Student: The starting design is an 83-residue minibinder with this sequence: MSPRLRSILESLVEIAADTLATSEGESPEEARARMMLRASDFLVANGMRLESEESRAAIRRMLRGIQRDFLRELARQQARRRQ

Its target is a phage gp6-like head-tail connector protein from Clostridia: MAYATYDFYQESFGGNAISQADFDRFAKRASEYLDLVTHGRAAFYWDDEDLVKKACCAVAEAIKINEEGGGVVAESVGKITRNYAAGITNTPNEEERLSIAVCRYLLPTGLLYLGV

Predicted complex (target, then binder):
């Protein structure tokens, strides 16, 4: 379950970095990240729903870049191998990329506020 | 509609009514933003993110209608104060 569809990604967001075959996988992961950083509020944002959908698309693209090593390929050097399996904590640069994507679209919504 | 969802809807209407009743001195945008935050926090606290997308979409539609009525009543309230 994702905040954005592939049709929205292509037609409204104008994205071309993620294929149709892969979009749902990345969009689902992006939606989970949005729920984490908004404390679940994104699911009920009704005012400008396109902002949440665009945030989902932008984060999905950022996740895809992170999965591809952000321009760094995982290396095997002798007996050392890095594992990029799901659940691995992001590096600071990877987290920064996700944060930039979120803030671009959600900063004006107030969803990142803690609600005090 | 399930009894749980009906109870949630009734609570959302109450939140909107309370937000309106305590809105003196707020701009329409401030009051609307406060209502939105209160409603979304209530929904999260009641586990409504775990519901189906159909249910969440229905809740967003209800909130959109509640917001329309809220803003209309707020405008009436402010007009009466000018008399």
């Amino acid at each position: 379950m994702a905040y954005a569809t592939y049709d929205f990604y292509q037609e409204s967001f104008g994205g071309n970095a993620i294929s149709q075959a892969d979009f749902d996988r990345f969009a689902k992961r992006a939606s989970e990240y949005l729920d984490l950083v908004t404390h679940g509020r994104a699911a009920f944002y009704w005012d400008d729903e396109d902002l949440v959908k665009k945030a989902c698309c932008a984060v999905a693209e950022a996740i895809k870049i992170n999965e591809e090593g952000g321009g760094v390929v995982a290396e095997s050097v002798g007996k050392i191998t890095r594992n990029y399996a799901a659940g691995i904590t992001n590096t600071p640069n990877e987290e920064e990329r996700l944060s930039i994507a979120v803030c671009r679209y959600l900063l004006p919504t107030g969803l990142l506020y803690l609600g005090v | 509609m399930s009894p749980r969802l009906r109870s949630i809807l009734e609570s959302l209407v109450e939140i909107a009514a309370d937000t309106l009743a305590t809105s003196e001195g707020e701009s329409p945008e401030e009051a609307r933003a406060r209502m939105m935050l209160r409603a979304s926090d209530f929904l999260v606290a009641n586990g409504m993110r775990l519901e189906s997308e159909e249910s969440r979409a229905a809740i967003r539609r209800m909130l959109r209608g509640i917001q329309r009525d809220f803003l209309r009543e707020l405008a009436r309230q402010q007009a009466r104060r000018r008399q």

How do the two fit together?

Tutor: Every structure and effect here comes from a prediction, with no binding measurements behind it. The binder uses its second and third helices and the loop between them. Its Leu43, Val44, Met48, Arg49, Arg56, Ile59 and Arg60 surround the target's Phe44, while its Met35, Met36, Leu63, Arg64 and Gln67 meet the target's Trp46. Salt bridges join binder Asp41 to target Arg41, binder Arg32 to target Asp47, and binder Arg60 and Arg64 to target Glu49. This design is our reference until a variant outranks it.

Student: What happens with glutamine in place of Arg32 and asparagine in place of Arg60?

Tutor: That variant is predicted to bind worse. Arg32 in helix 2 and Arg60 in helix 3 both pair with target acids, and neutral amides cannot form those salt bridges. Lost charge is a plausible cause, but the variant has no reliable placement on the target, and the two replacements cannot be judged separately.

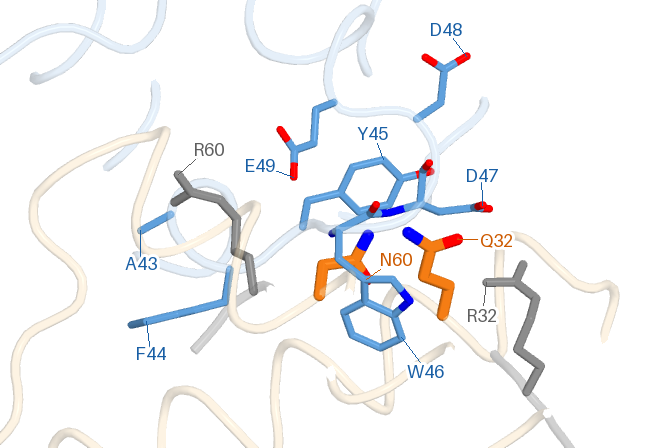
Asparagine in place of Arg60 and glutamine in place of Arg32, with old side chains gray, new ones orange and target residues, including Phe44, Asp47 and Glu49, blue. Here and below, any dashes link polar atoms that lie close in one sampled model; the discussion ignores those that don't recur across predictions.

Student: And valine in place of Ser40?

Tutor: Predicted affinity rises, and this becomes the reference. In helix 2, serine touches the target's Arg41, while valine reaches its Phe44 as well. A nonpolar branch probably suits that aromatic ring better than a hydroxyl does. Some contacts elsewhere disappear, including the salt bridge from binder Arg64 to target Glu49.

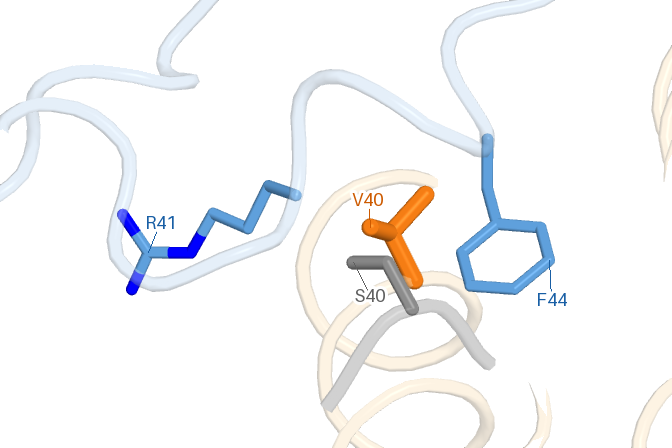
Valine in place of Ser40, with target Arg41 and Phe44.

Student: How about tryptophan in place of Arg56?

Tutor: It is strongly disfavored by the calculation. Arg56 in helix 3 lies against the target's Phe44, and with tryptophan the complex becomes uncertain. A rigid double ring may not fit where a flexible chain does.

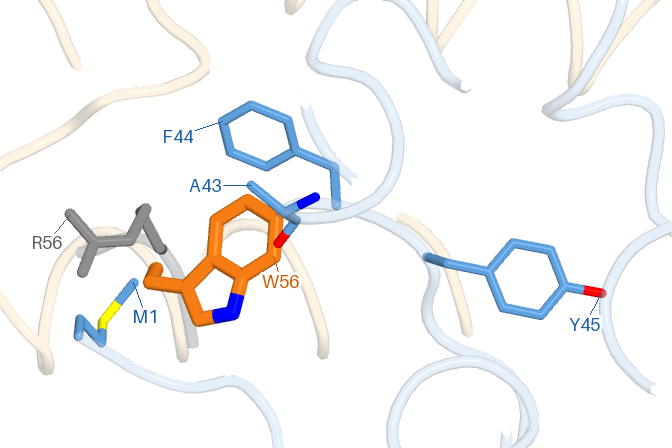
Tryptophan in place of Arg56, with target Ala43, Phe44 and Tyr45.

Student: What does arginine in place of Met36 do?

Tutor: Predicted affinity falls. Methionine in helix 2 rests against the target's Trp46. Arginine keeps that contact, adds target Tyr45 and hydrogen-bonds to the backbone of target Thr109, while binder Arg60 loses touch with Tyr45. The contacts do not readily explain the decline.

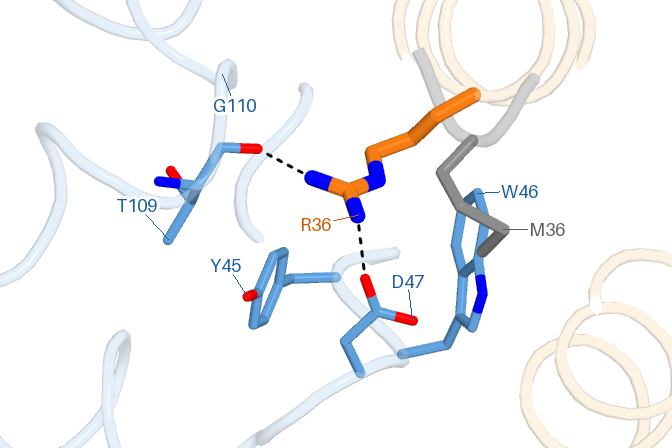
Arginine in place of Met36, with target Tyr45, Trp46 and Thr109.

Student: And histidine in place of Leu37?

Tutor: This is predicted to bind far worse. Leucine in helix 2 nestles against the target's Arg41 and Tyr113, whereas the histidine variant finds no dependable position. Its more polar ring may be a poor substitute for that hydrophobic packing.

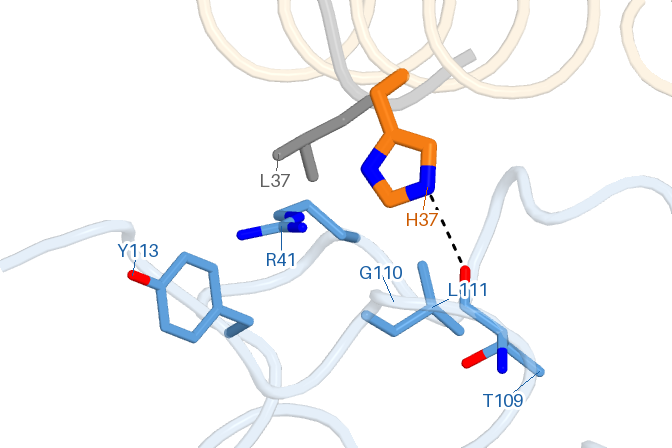
Histidine in place of Leu37, with target Arg41, Leu111 and Tyr113.

Student: What about tryptophan in place of Arg64?

Tutor: The replacement is computed to be very unfavorable. Arg64 in helix 3 lies along the target's Trp46. Two tryptophans can stack in principle, but no convincing arrangement emerges here, perhaps because the new ring is too bulky or the positive charge matters.

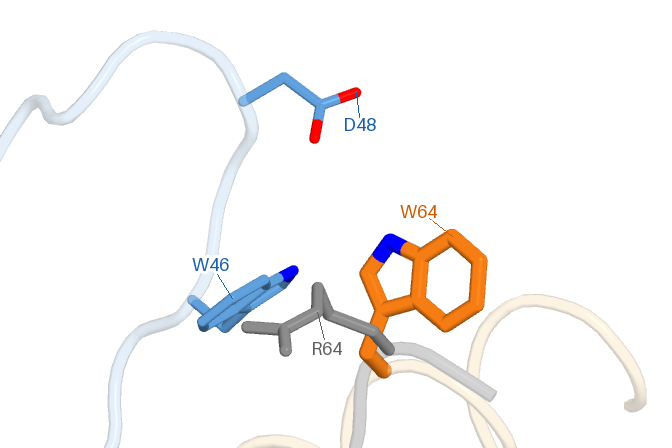
Tryptophan in place of Arg64, with target Trp46 and Asp48.

Student: How does alanine in place of Val40 fare?

Tutor: Predicted affinity falls sharply. Valine touches both Arg41 and Phe44 of the target, and with alanine the binder's placement is doubtful. Since serine also ranks below valine, the position seems to need more nonpolar bulk than either small residue offers.

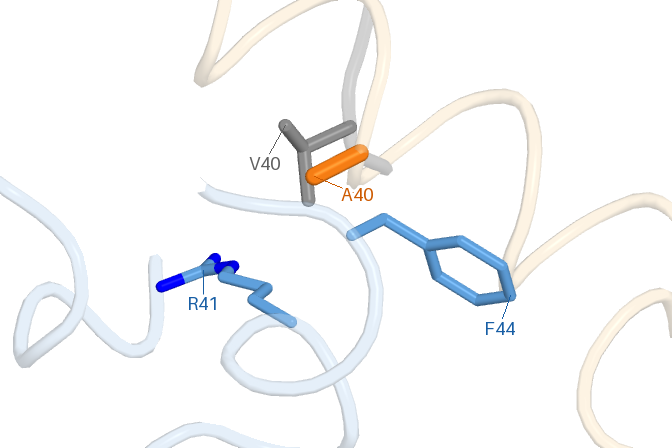
Alanine in place of Val40, with target Arg41 and Phe44.

Student: Suppose we have asparagine in place of Arg49 and aspartate in place of Arg60?

Tutor: The calculation strongly disfavors the pair. In the reference, the loop's Arg49 forms a salt bridge with target Asp35 and touches target Gly40, Ala43 and Phe44. Arg60 hydrogen-bonds to the backbone of target Ala43 and leans on target Phe44 and Tyr45. The new contacts are uncertain, but shorter side chains probably cannot span these gaps, and aspartate may be repelled by nearby target acids. Either replacement could be responsible.

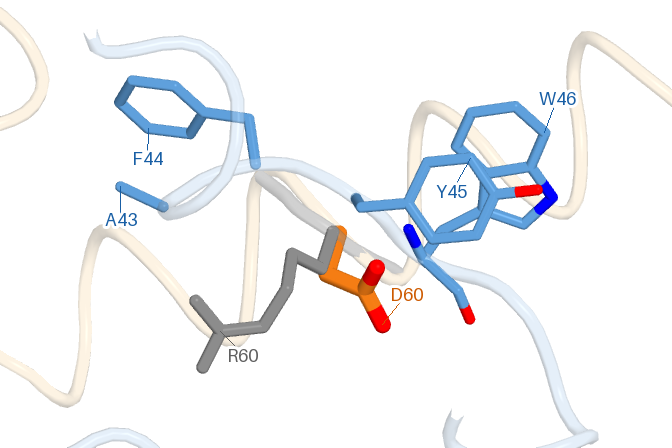
Aspartate in place of Arg60, with target Ala43, Phe44 and Tyr45.

Student: And alanine in place of Val44?

Tutor: It is predicted to bind much worse, with no settled docking. Val44 in helix 2 covers the target's Gly40 and Phe44. Glycine has no side chain, so the binder presumably has to fill the space there, and alanine may fall short.

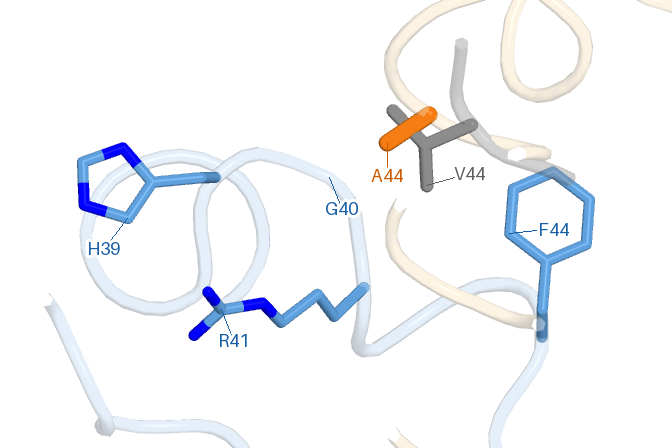
Alanine in place of Val44, with target Gly40 and Phe44.

Student: What of phenylalanine in place of Leu37 together with methionine in place of Arg64?

Tutor: Together they are computed to be highly unfavorable. Leu37 meets the target's Arg41 and Tyr113, and Arg64 its Trp46. The variant adds bulk at one position and removes charge at the other, but it yields no trustworthy complex, and this pair alone cannot tell us which change matters.

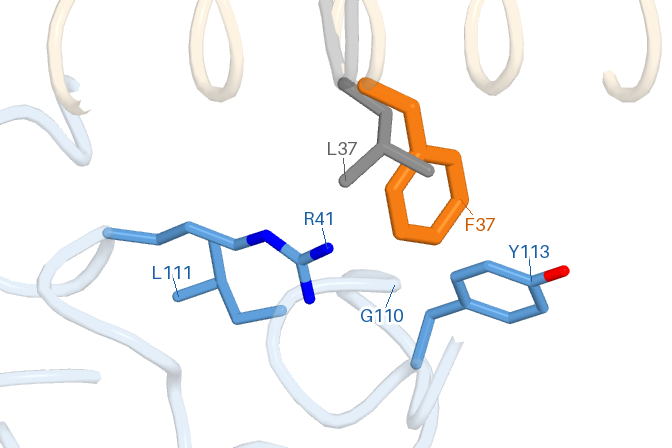
Phenylalanine in place of Leu37, with target Arg41, Leu111 and Tyr113.

Student: How about phenylalanine in place of Leu43 and glutamate in place of Arg60?

Tutor: Predicted affinity falls steeply, and the binding geometry is unresolved. Leu43 in helix 2 and Arg60 both border the target's Phe44. The larger ring might crowd it, and glutamate cannot donate arginine's hydrogen bond to the target backbone. Either or both may contribute.

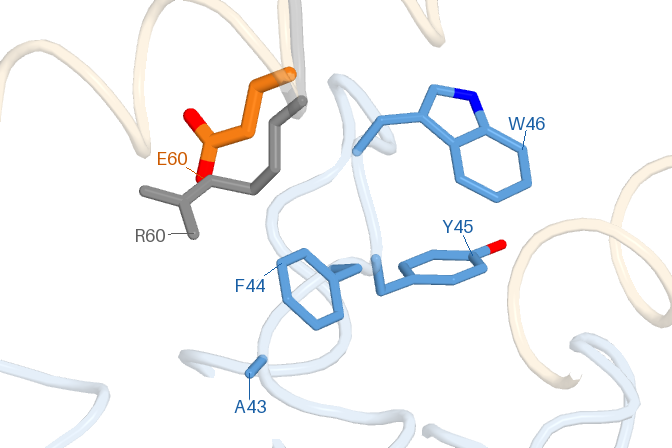
Glutamate in place of Arg60, with target Ala43, Phe44 and Tyr45.

Student: What happens with valine in place of Leu43?

Tutor: The calculation favors it, so the reference now carries Val40 and Val43. Like leucine, valine touches the target's Phe44. Elsewhere, binder Arg49 gains packing against target Asp35, while binder Val40 loses contact with Phe44. A smaller side chain may let the ring settle more comfortably, though the contacts give no clear reason.

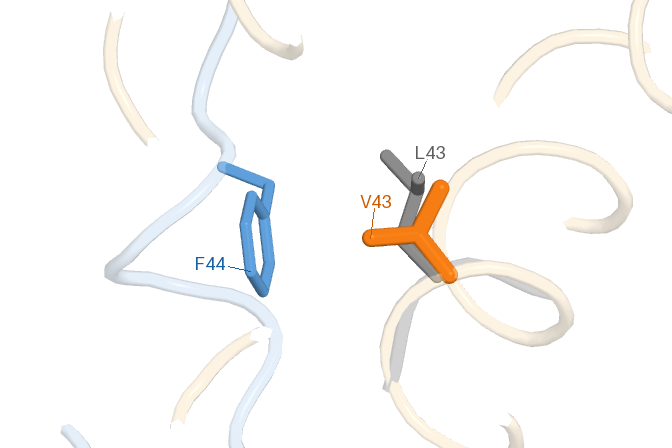
Valine in place of Leu43, with target Phe44.

Student: And tyrosine in place of Arg60?

Tutor: That variant is predicted to bind far worse and cannot be positioned with confidence. Here Arg60 changes alone, which supports its importance. Tyrosine probably cannot reproduce the way this flexible, charged side chain bonds to the backbone of target Ala43 while lying against target Phe44 and Tyr45.

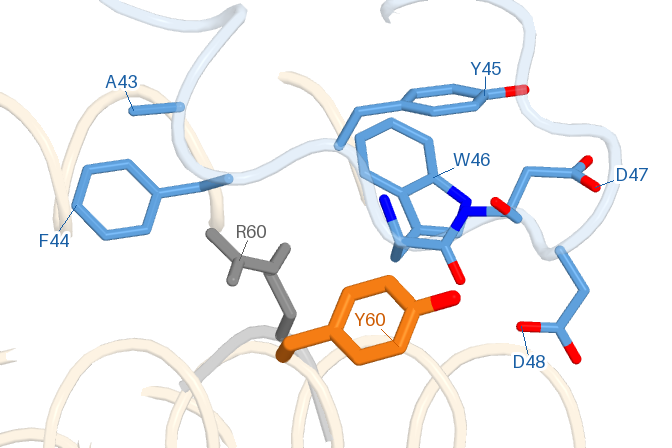
Tyrosine in place of Arg60, with target Ala43, Phe44, Tyr45 and Trp46.

Student: What about alanine in place of Val43 and methionine in place of Arg49?

Tutor: The combination is computed to be unfavorable. Alanine still touches the target's Phe44, and binder Val44 picks up target Arg41. Methionine, however, makes no lasting contact, so arginine's salt bridge to target Asp35 and its packing against target Gly40 and Phe44 are gone. That loss is a likely cause, though alanine may share the blame.

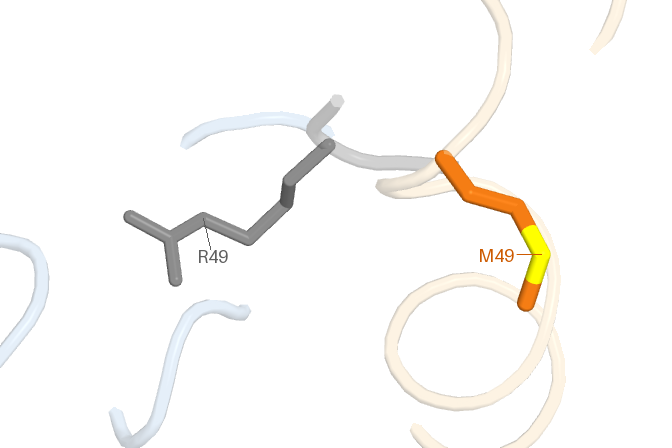
Methionine in place of Arg49, with no target residue near enough to be drawn.

Student: Suppose we have phenylalanine in place of Leu37 and asparagine in place of Val43?

Tutor: This variant is predicted to bind better and becomes the reference, keeping Val40. Phenylalanine retains the target's Arg41 and trades its Tyr113 for Trp46, Gly110 and Leu111. Asparagine, like valine, touches target Phe44, and binder Val40 regains that ring. The broader aromatic contact may help, but neither replacement appears alone. Phe37 also occurs in the strongly disfavored variant with Met64, so the accompanying residues seem to matter.

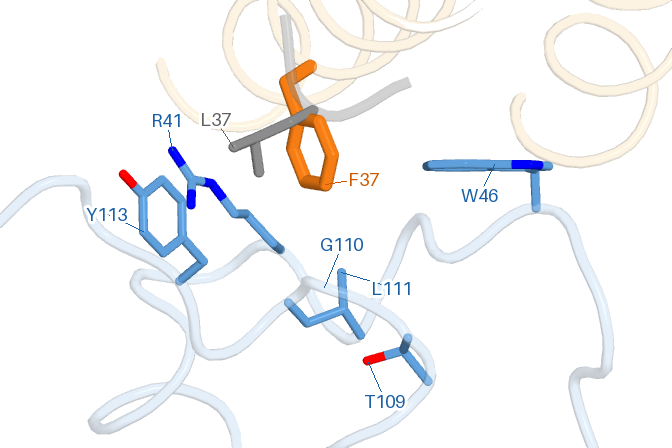
Phenylalanine in place of Leu37, with target Arg41, Trp46, Gly110 and Leu111.

Student: How does leucine in place of Ala33 fare?

Tutor: Predicted affinity is about the same, and the reference stays. Neither residue at this helix 2 position keeps in touch with the target, so the extra nonpolar surface probably goes unused. Binder Leu63 loses contact with target Trp46 at no evident cost.

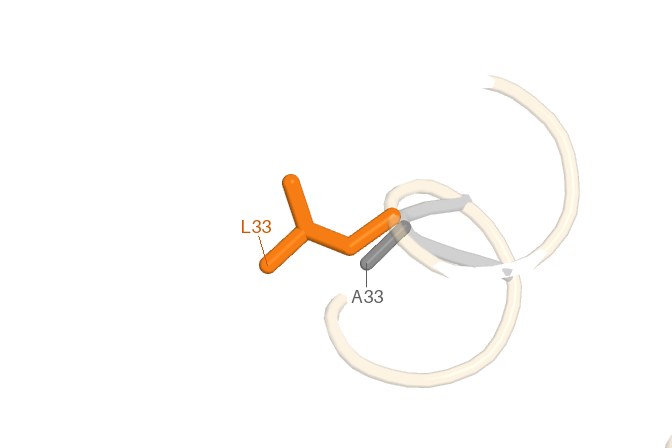
Leucine in place of Ala33, with no target residue near enough to be drawn.

Student: And tryptophan in place of Asn43?

Tutor: It is heavily disfavored by the calculation. Asparagine sits beside the target's Phe44, while tryptophan leaves the docking uncertain. Crowding is a reasonable inference, consistent with valine outranking leucine here.

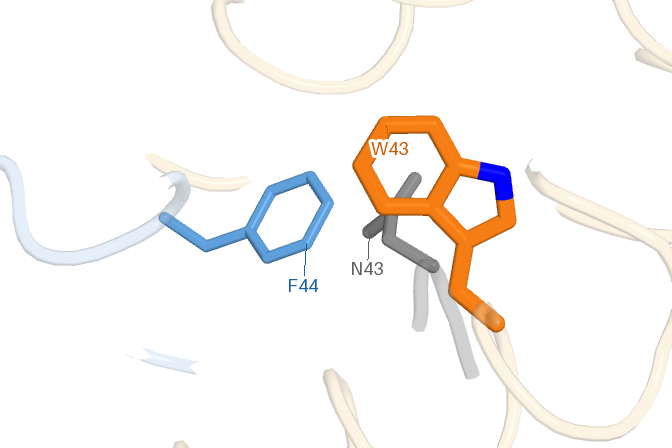
Tryptophan in place of Asn43, with target Phe44.

Student: What does isoleucine in place of Val44 do?

Tutor: Predicted affinity falls a long way, and no reliable complex emerges. Isoleucine is only one carbon larger than the valine that meets target Gly40 and Phe44. With alanine also strongly disfavored, this space appears closely matched to valine.

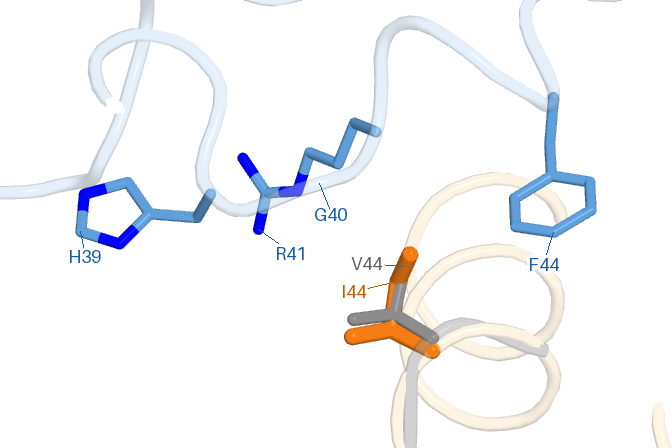
Isoleucine in place of Val44, with target Gly40 and Phe44.

Student: Which design ranks best overall?

Tutor: The one with phenylalanine in place of Leu37, valine in place of Ser40 and asparagine in place of Leu43. It is predicted to bind far better than the start, and its interface is modelled with confidence. Its sequence is: MSPRLRSILESLVEIAADTLATSEGESPEEARARMMFRAVDFNVANGMRLESEESRAAIRRMLRGIQRDFLRELARQQARRRQ

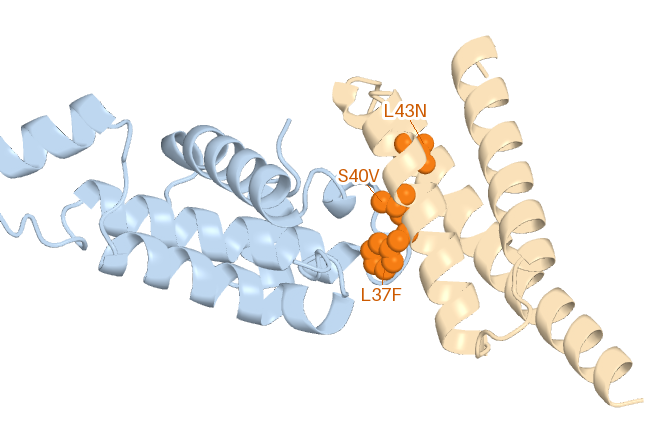
The whole final complex, with the target pale blue, the binder pale orange and the side chains that differ from the start as orange spheres.

Student: So what does this target want from a binder?

Tutor: The predictions favor a close fit around the target's Phe44 and Trp46, bordered by complementary charges. On binder helix 2, they favor valine at 40 and 44 and a modest side chain at 43, either valine or, alongside Phe37, asparagine. Position 37 suits a hydrophobic residue, with phenylalanine reaching from target Arg41 to Trp46. Binder Met36 also meets Trp46, and binder Asp41 pairs with target Arg41.

In the binder's loop and helix 3, they favor keeping arginine at 49, 56, 60 and 64. All lie against the target's aromatic rings, and in the best design Arg49 also pairs with target Asp35, and Arg60 and Arg64 with target Glu49. Binder Met48, Ile59 and Leu63 complete the packing, though no variant tests them.

The predictions argue against giving up those arginines, and against tryptophan at 43, alanine at 40 or 44, isoleucine at 44, histidine at 37 and arginine at 36. Around the target's Phe44, a well-matched size appears to count for more than added bulk.